# Side-chain edits in a minibinder against an ArsD family protein

The target is an arsenic metallochaperone of the ArsD family, from Burkholderiales.

Target sequence: MARIQIFESARSEAGRNVQNRLEAMAEVARAREQGADIEHYEFASDAPEFLRDAQVKAYIDTAGADALPLVLVDGKQTLAGRYPTRAELARWGGLSIVKVHADSVNCCSGGNCG

The binder is a helical miniprotein of 91 residues.

Starting sequence: SPKFVSLRISWKLVKALSEFLEGKISEKELAEEIEKYGLSSTQKLQVAFVFLKFGKKPGAIEKVPSFFKNLLSPEEFKKFKEIKEEVKREN

Structure prediction before any mutation:
Amino acid sequence: MARIQIFESARSEAGRNVQNRLEAMAEVARAREQGADIEHYEFASDAPEFLRDAQVKAYIDTAGADALPLVLVDGKQTLAGRYPTRAELARWGGLSIVKVHADSVNCCSGGNCG
Amino acid sequence: SPKFVSLRISWKLVKALSEFLEGKISEKELAEEIEKYGLSSTQKLQVAFVFLKFGKKPGAIEKVPSFFKNLLSPEEFKKFKEIKEEVKREN
Repeated sequence: MARIQIFESARSEAGRNVQNRLEAMAEVARAREQGADIEHYEFASDAPEFLRDAQVKAYIDTAGADALPLVLVDGKQTLAGRYPTRAELARWGGLSIVKVHADSVNCCSGGNCG
Repeated sequence: SPKFVSLRISWKLVKALSEFLEGKISEKELAEEIEKYGLSSTQKLQVAFVFLKFGKKPGAIEKVPSFFKNLLSPEEFKKFKEIKEEVKREN
């Protein structure tokens, strides 16, 4: 099970899409509830953390904070410039894909449930 | 003009704040860095609140730049001091 670190900003190019960012944060929360080891850092709230990791500092020095998110998996830069998907979080977090594929046939009204 | 400091300027100021707290630059050098971007009073207050994120550890409050003292209300500055005293008692 890998350690996932997500460095992002609500004000980056990707983060300014509020709907997409909120959906991504909901997916992070879901993956964590399922046992994934995920640390989330937001630029304005957690500024000191962005300086503590040399890769994160170097990325922002070179590409700018507008190029966030930056995702590290086991300390290795794995995704940059967009939020991870549910499937990516599950894969990195060692979660079952079957559980992520949630059964969509649960609105049965006839007794099919038996 | 935007309500928030741009991400480019924010990153430069976060690094300058860290260097100031590490003793690598003076209070005067920090103030000069902040002034060169033409920030509004509201934007300077945002920078001061980032400084408080660094300053929860013992010792950081003694380095509160005099520049920021003029931007915080008396009530906000009183709260900042109270947090420092609570941290000292825990150590």

The site on the target is a largely hydrophobic helical surface that includes Phe43, Ala47, Pro48, Phe50, Leu51 and Ile60, along with the charged Lys57 and Asp61. Target loops contribute Arg11, Ser12 and Ala65. The starting binder meets this surface with its N-terminal loop, helix 1 and helix 3.

All structures here are computed, so every effect on binding is a prediction and not a measurement. Each step makes one edit to the best design so far and is compared with that design.

## Step 1: Pro58Val

Binder Pro58, in helix 3, has no stable contact with the target. With valine in its place, the binder is predicted to bind more tightly, and the edit is carried forward.

Val58 rests against target Pro48. Nearby, binder Phe54 gains contact with target Ala47, and binder Lys57 with target Asp46. Proline cannot donate a helical backbone hydrogen bond, so valine may steady helix 3 as well as supply a hydrophobic contact.

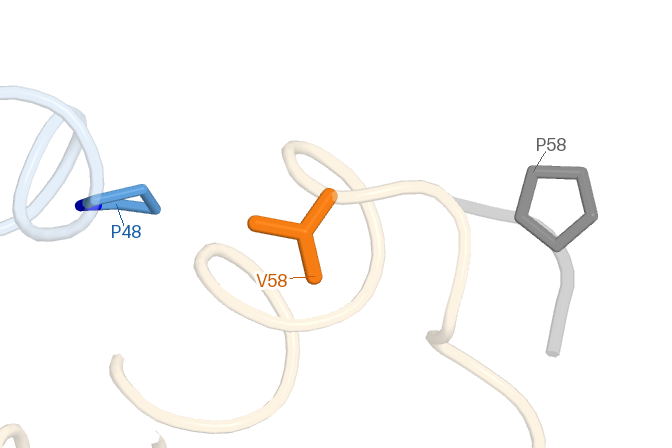
Pro58Val near target Pro48, with the old binder laid onto the new pose, the old side chain in gray, the new one in orange and the target residue in blue. The close-ups each come from a single predicted structure, whose polar contacts are dashed; some don't hold up in repeat predictions, and the text doesn't count them.

## Step 2: Val5Ile

Isoleucine replaces Val5, a binder loop residue whose backbone hydrogen-bonds to target Arg11. The predicted effect is neutral, and valine stays. Ile5 makes the same bond, which probably explains the tolerance, since a backbone interaction need not depend on side-chain size.

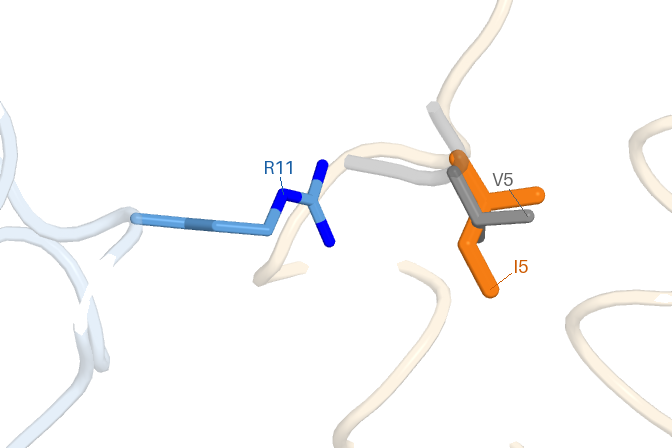
Val5Ile beside target Arg11.

## Step 3: Leu71Phe

Leu71, in binder helix 4, makes no lasting contact with the target. Changing it to phenylalanine leaves predicted binding about the same, so the edit is not kept. The ring does not engage the target either, and the extra bulk appears to be accommodated without benefit.

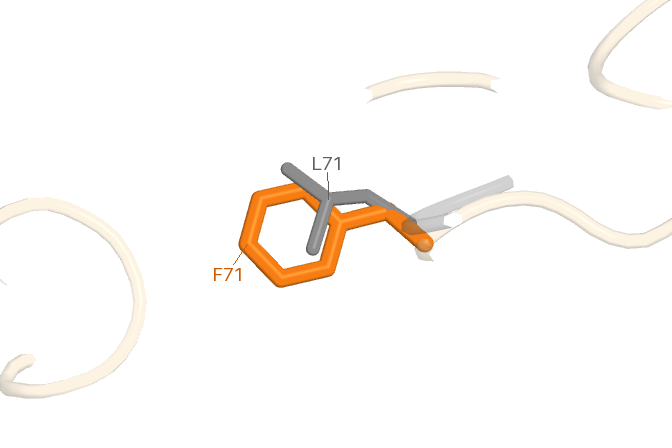
Leu71Phe, with no target residue near enough to be drawn.

## Step 4: Phe4Met

In the binder's N-terminal loop, Phe4 lies against target Arg11. The methionine variant is predicted to bind about equally well and is set aside. Met4 also lies against Arg11, suggesting that this contact does not require an aromatic ring.

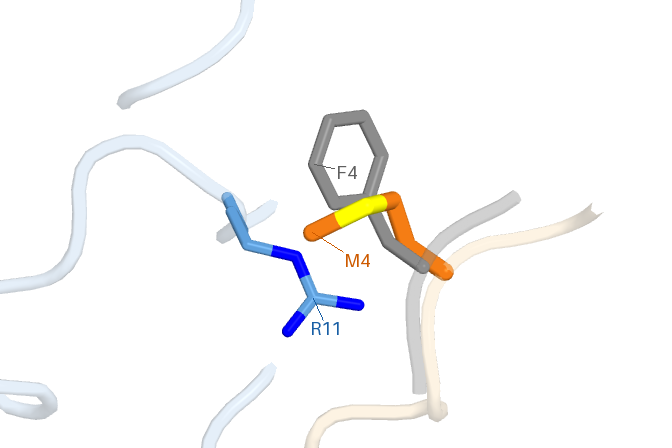
Phe4Met next to target Arg11.

## Step 5: Ser10Met

This edit puts methionine in place of Ser10, a small polar residue in binder helix 1 that contacts target Phe43. The predicted effect is positive, and the variant becomes the best design so far.

Met10 keeps the Phe43 contact. Binder Val50 now reaches target Ala44, while binder Leu7 loses a contact with target Ser9 that appeared in step 1. A long, flexible, nonpolar side chain probably covers the aromatic ring better than a serine hydroxyl can, and the added helix 3 contact may also help.

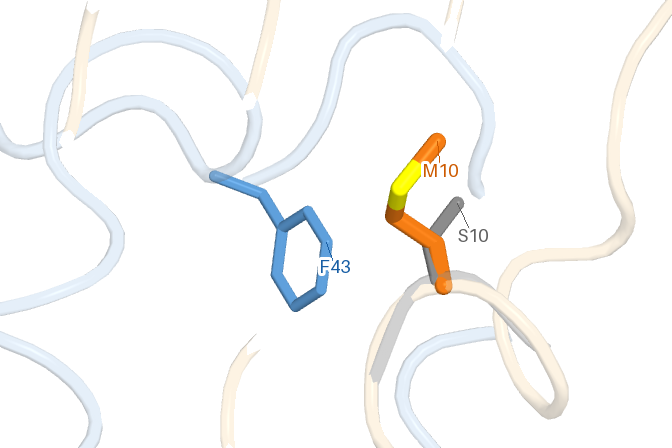
Ser10Met with target Phe43.

## Step 6: Phe54Ile

From helix 3, binder Phe54 spans target Ala47, Pro48 and Leu51. With isoleucine here, the design is predicted to bind far more weakly, and phenylalanine is retained.

Ile54 still meets Ala47 and Pro48 but no longer holds Leu51. Both side chains are hydrophobic, so the likely difference is shape: the shorter, branched isoleucine cannot cover the patch as a broad ring does.

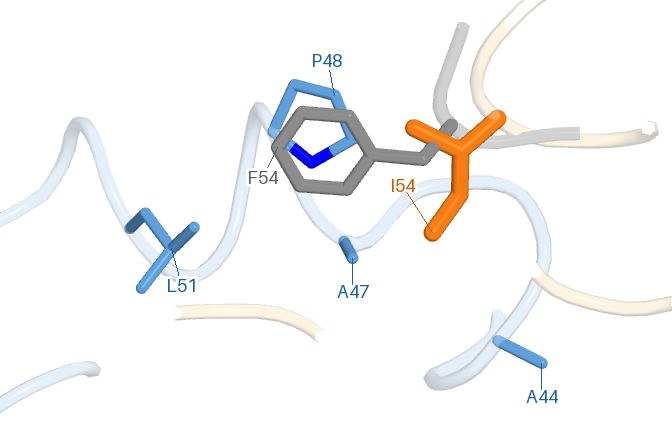
Phe54Ile among target Ala44, Ala47, Pro48 and Leu51.

## Step 7: Val14Leu

Leucine is substituted for Val14 in binder helix 1, which at this stage contacts target Ala47. Predicted binding is essentially unchanged, and valine remains. Leu14 reaches target Phe43 as well as Ala47. The added contact may be worth little because binder Leu7, Met10 and Trp11 already cover that ring.

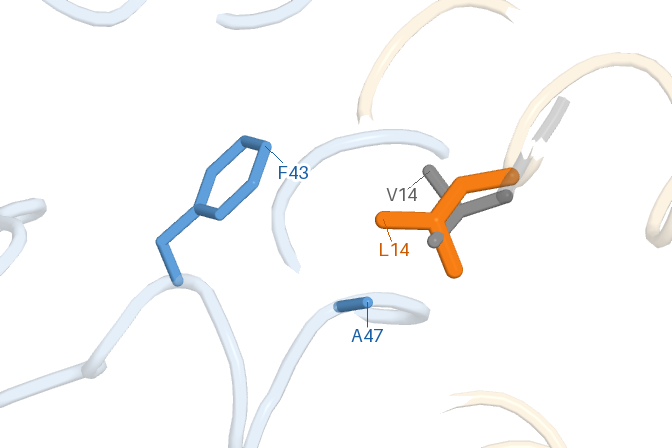
Val14Leu near target Phe43 and Ala47.

## Step 8: Phe4Leu

Binder Phe4, the loop residue resting on target Arg11, becomes leucine. The predicted effect is neutral, so the edit is dropped. Leu4 preserves the Arg11 contact, although binder Val50 parts from target Ala44. As with methionine, a nonaromatic hydrophobic group seems sufficient here.

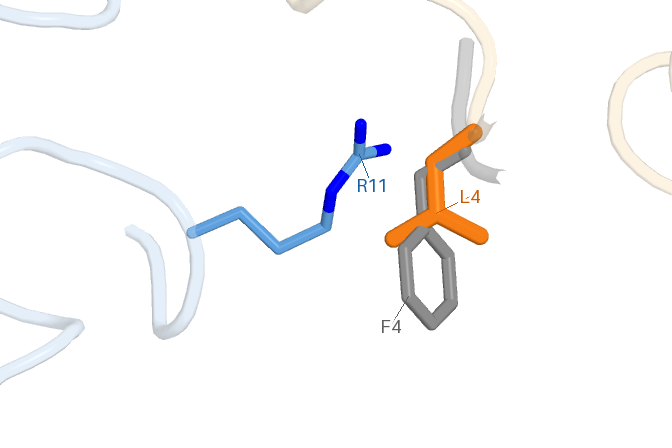
Phe4Leu beside target Arg11.

## Step 9: Trp11Gln

Trp11, in binder helix 1, sits among target Phe43, Phe50, Leu51, Lys57 and Ile60 and hydrogen-bonds to target Asp61. When glutamine replaces it, the predicted effect is strongly negative, and tryptophan stays.

The variant cannot be placed reliably on the target, so its contacts are unknown. Glutamine can donate a hydrogen bond, but it lacks the wide nonpolar face of the indole ring, which probably anchors the binder in this pocket.

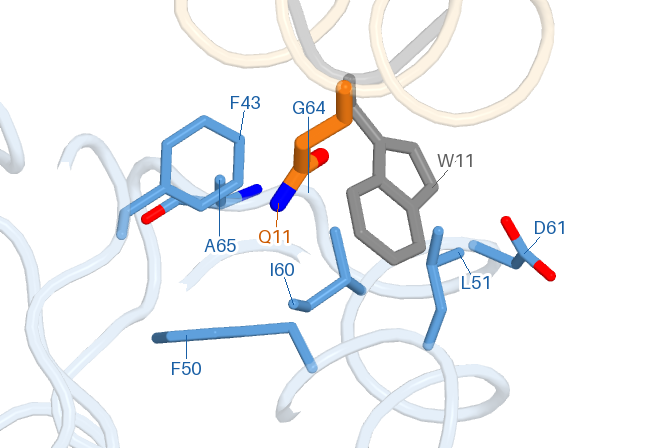
Trp11Gln, with the variant laid onto the earlier design's pose, near target Phe43, Phe50, Leu51, Ile60 and Asp61.

## Step 10: Phe54Tyr

Tyrosine adds a hydroxyl to binder Phe54, the ring covering target Ala47, Pro48 and Leu51. The variant is predicted to bind about as tightly as the best design so far and is not adopted.

Tyr54 keeps the same partners, and binder Val14 picks up target Leu51. Set beside the isoleucine result, this suggests that the ring's reach and flat shape matter, while the hydroxyl is merely tolerated.

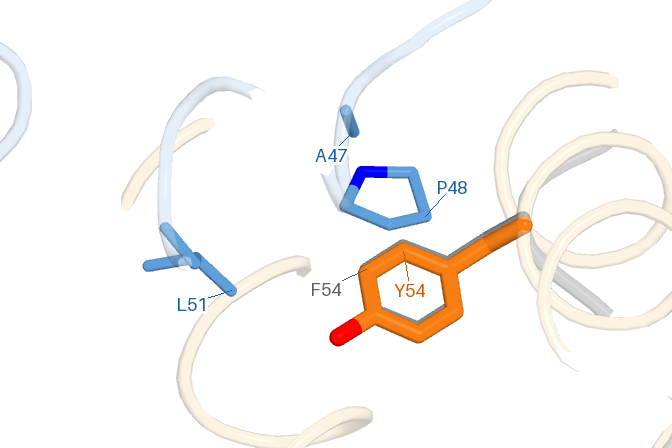
Phe54Tyr with target Ala47, Pro48 and Leu51.

## Step 11: Ser18Ile

Binder Ser18, farther along helix 1, only grazes target Leu51. An isoleucine at this position is predicted to make the design bind more weakly, so serine is kept.

Ile18 makes fuller contact with Leu51, and binder Leu7 regains target Ser9. These gains do not explain the result. One possibility is that a rigid side chain, branched close to the backbone, fits poorly at this edge of the interface.

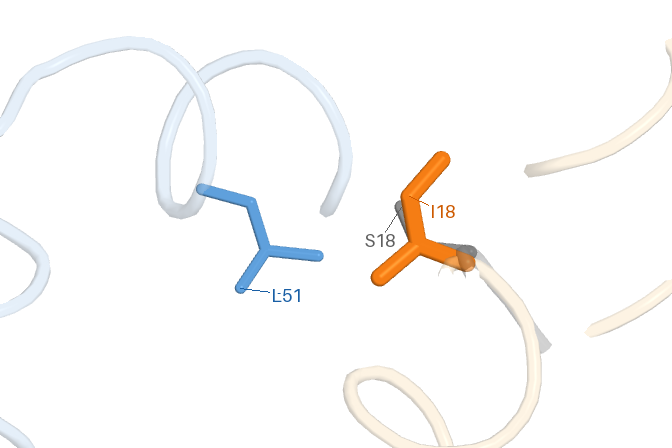
Ser18Ile next to target Leu51.

## Step 12: Val14Asn

Polar asparagine takes the place of binder Val14, which touches target Ala47. There is no appreciable change in predicted binding, and the edit is left out.

Asn14 only brushes target Phe43, Ala47 and Leu51, and the contact between binder Val50 and target Ala44 is lost. Since neither leucine's fuller packing nor asparagine's looser packing changes the outcome, position 14 probably contributes little.

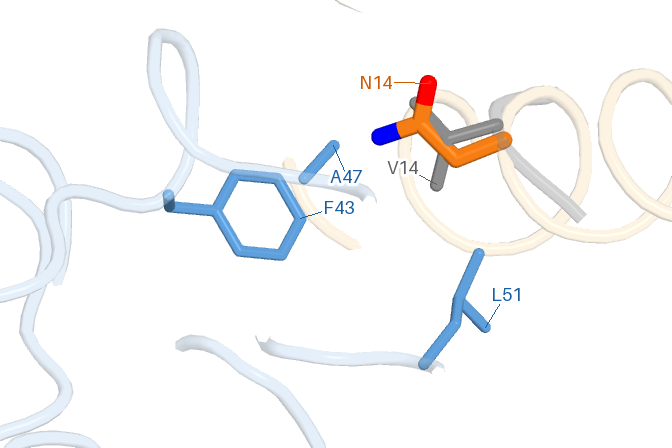
Val14Asn among target Phe43, Ala47 and Leu51.

## Step 13: Leu7Thr

Leu7, early in binder helix 1, contacts target Arg11, Ser12, Phe43 and Ala65. Exchanging it for threonine has a neutral predicted effect, and leucine remains.

Thr7 keeps Arg11 and Ala65, gives up Ser12 and Phe43, and forms a hydrogen bond to the backbone of target Asp66. Binder Val14 also gains target Leu51. The new interactions may roughly offset the lost packing.

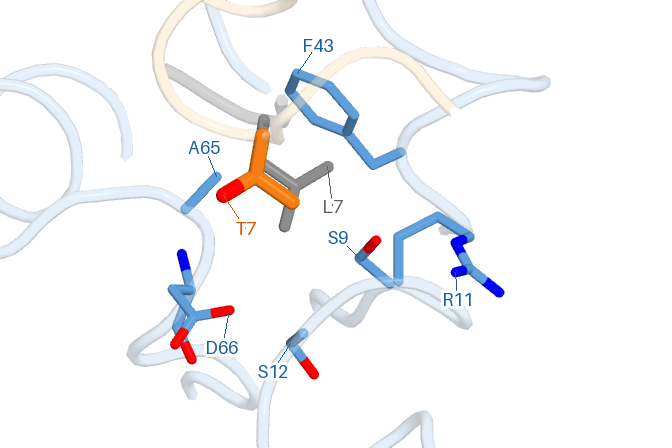
Leu7Thr with target Ser9, Arg11, Ser12, Phe43, Ala65 and Asp66.

## Step 14: Pro65Glu

Glutamate replaces binder Pro65, a helix 4 residue with no persistent target contact. The variant is predicted to bind more tightly and becomes the best design so far.

Glu65 has no persistent contact either, so the contacts offer no explanation. Glutamate is generally well suited to helices, and replacing proline may help the binder hold its fold, although an effect of the added charge cannot be excluded.

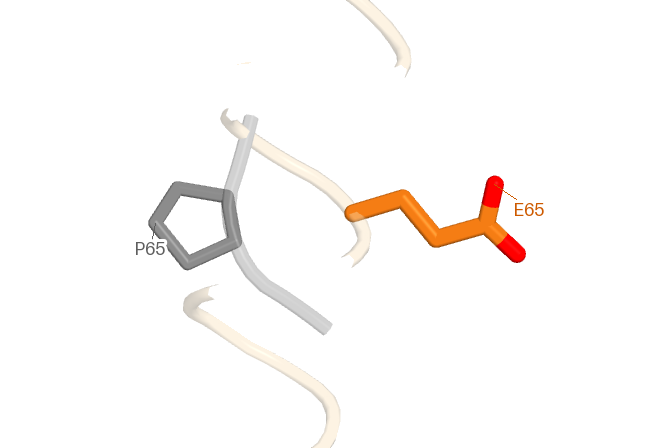
Pro65Glu, with no target residue close enough to be shown.

## Step 15: Trp11Phe

This edit puts a smaller aromatic ring in place of binder Trp11, which contacts target Phe43, Phe50, Leu51, Lys57 and Ile60 and bonds to Asp61. The predicted effect is negative, and the edit is discarded.

Phe11 retains much of the packing but loses target Phe50 and the Asp61 hydrogen bond, while binder Leu7 gains target Ser9. The penalty is milder than with glutamine, probably because a phenyl ring still fills part of the pocket.

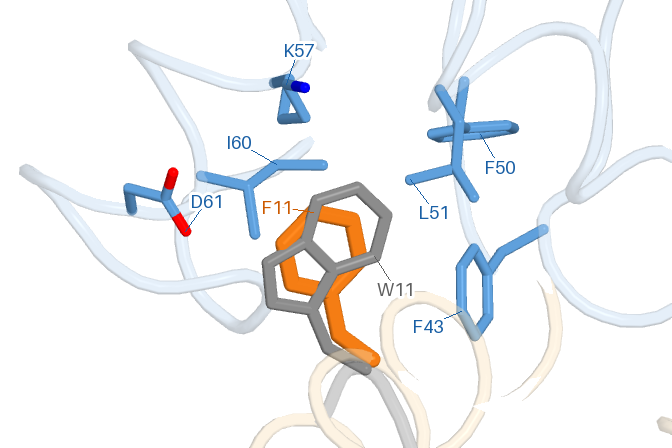
Trp11Phe among target Phe43, Phe50, Leu51, Lys57, Ile60 and Asp61.

## Step 16: Trp11Met

Binder Trp11, with the same pocket contacts and hydrogen bond, is changed to methionine. This design is predicted to bind much more weakly, so tryptophan is retained.

Met11 touches target Phe43, Ile60 and Ala65, losing Phe50, Leu51, Lys57 and the bond to Asp61. New contacts from binder Leu7 to target Ser9 and from binder Val14 to target Phe43 do not compensate. Hydrophobicity alone seems insufficient for a pocket that suits a large, flat ring.

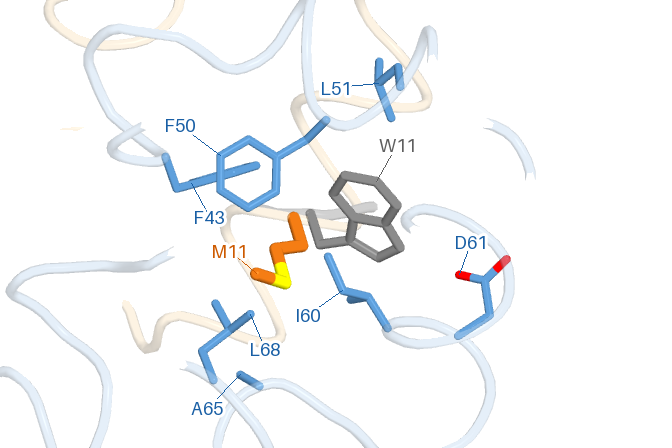
Trp11Met with target Phe43, Phe50, Leu51, Ile60, Asp61, Ala65 and Leu68.

## Step 17: Val50Leu

Val50, in binder helix 3, rests on target Ala44. Lengthening it to leucine makes little difference to predicted binding, and valine stays. Leu50 still meets Ala44, while binder Phe4 loses target Arg11 and binder Lys53 loses target Ser45. The larger side chain finds no new partner, and the lost contacts appear to be minor ones.

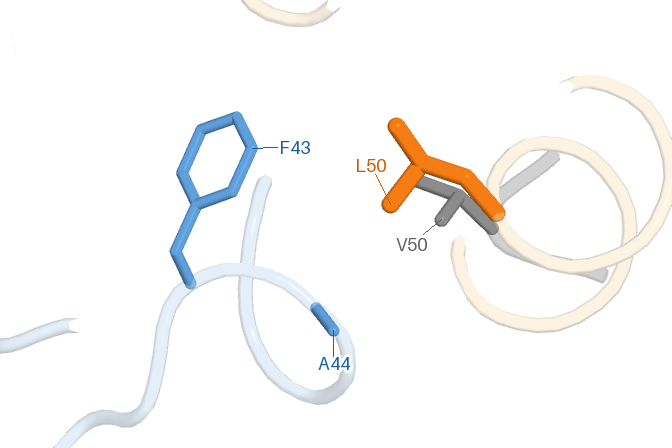
Val50Leu near target Phe43 and Ala44.

## Step 18: Phe4Val

Valine replaces binder Phe4, shortening the loop side chain that lies against target Arg11. The predicted effect is neutral, and the edit is not carried forward. Even Val4 maintains that contact, though binder Leu7 loses target Ser12. Nonpolar side chains of quite different sizes seem to serve equally at position 4.

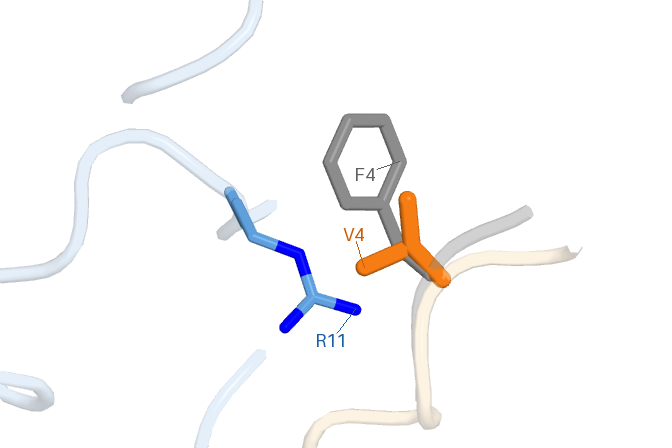
Phe4Val beside target Arg11.

## Step 19: Ser18Glu

Binder Ser18, in glancing contact with target Leu51, becomes glutamate. Predicted binding stays about level, and serine remains.

Glu18 settles against Leu51, as isoleucine does, but without the penalty. Its flexibility and polarity may better suit a partly exposed helical position. In neither variant does closer contact with Leu51 bring a predicted gain.

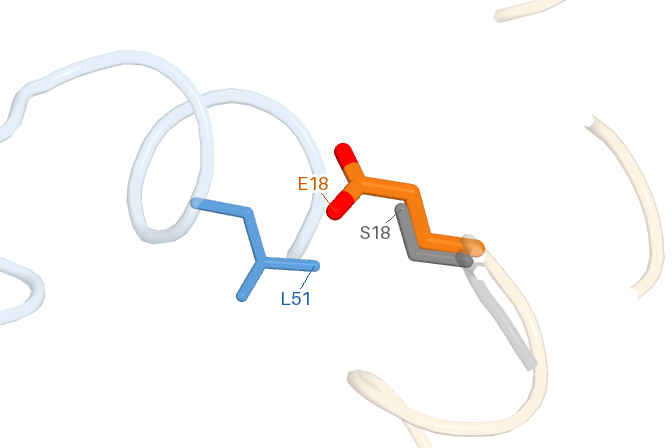
Ser18Glu next to target Leu51.

## The resulting design

The best design overall combines Pro58Val, Ser10Met and Pro65Glu. It is predicted to bind far more tightly than the starting design, and its interface is modeled with confidence.

Final sequence: SPKFVSLRIMWKLVKALSEFLEGKISEKELAEEIEKYGLSSTQKLQVAFVFLKFGKKVGAIEKVESFFKNLLSPEEFKKFKEIKEEVKREN

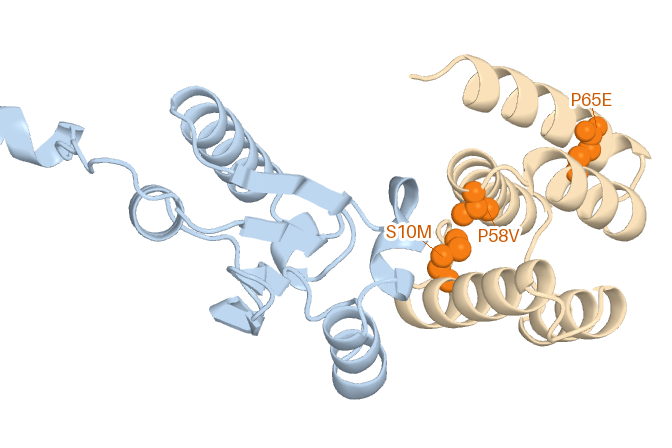
The whole final complex, with the target in pale blue, the binder in pale orange and the side chains that differ from the start as orange spheres.

## What this target wants from a binder

The predictions favor an interface built on aromatic anchors at binder positions 11 and 54. Position 11 calls for tryptophan, which fills the target's hydrophobic pocket and hydrogen-bonds to its Asp61. Position 54 takes phenylalanine or tyrosine, either of which spans target Ala47, Pro48 and Leu51.

Around these anchors, the models favor binder Met10 against target Phe43 and binder Val58 against target Pro48, with glutamate preferred to proline at binder position 65. The final model also has a backbone hydrogen bond from binder Val5 to target Arg11, and salt bridges from binder Lys15 to target Asp61 and from binder Lys57 to target Asp46. No step tests those lysines.

Binder positions 4, 5, 7, 14, 50 and 71 tolerate the substitutions tried without a predicted gain. The predictions argue against smaller or nonaromatic side chains at the anchors, isoleucine at binder position 18, and proline at binder positions 58 and 65.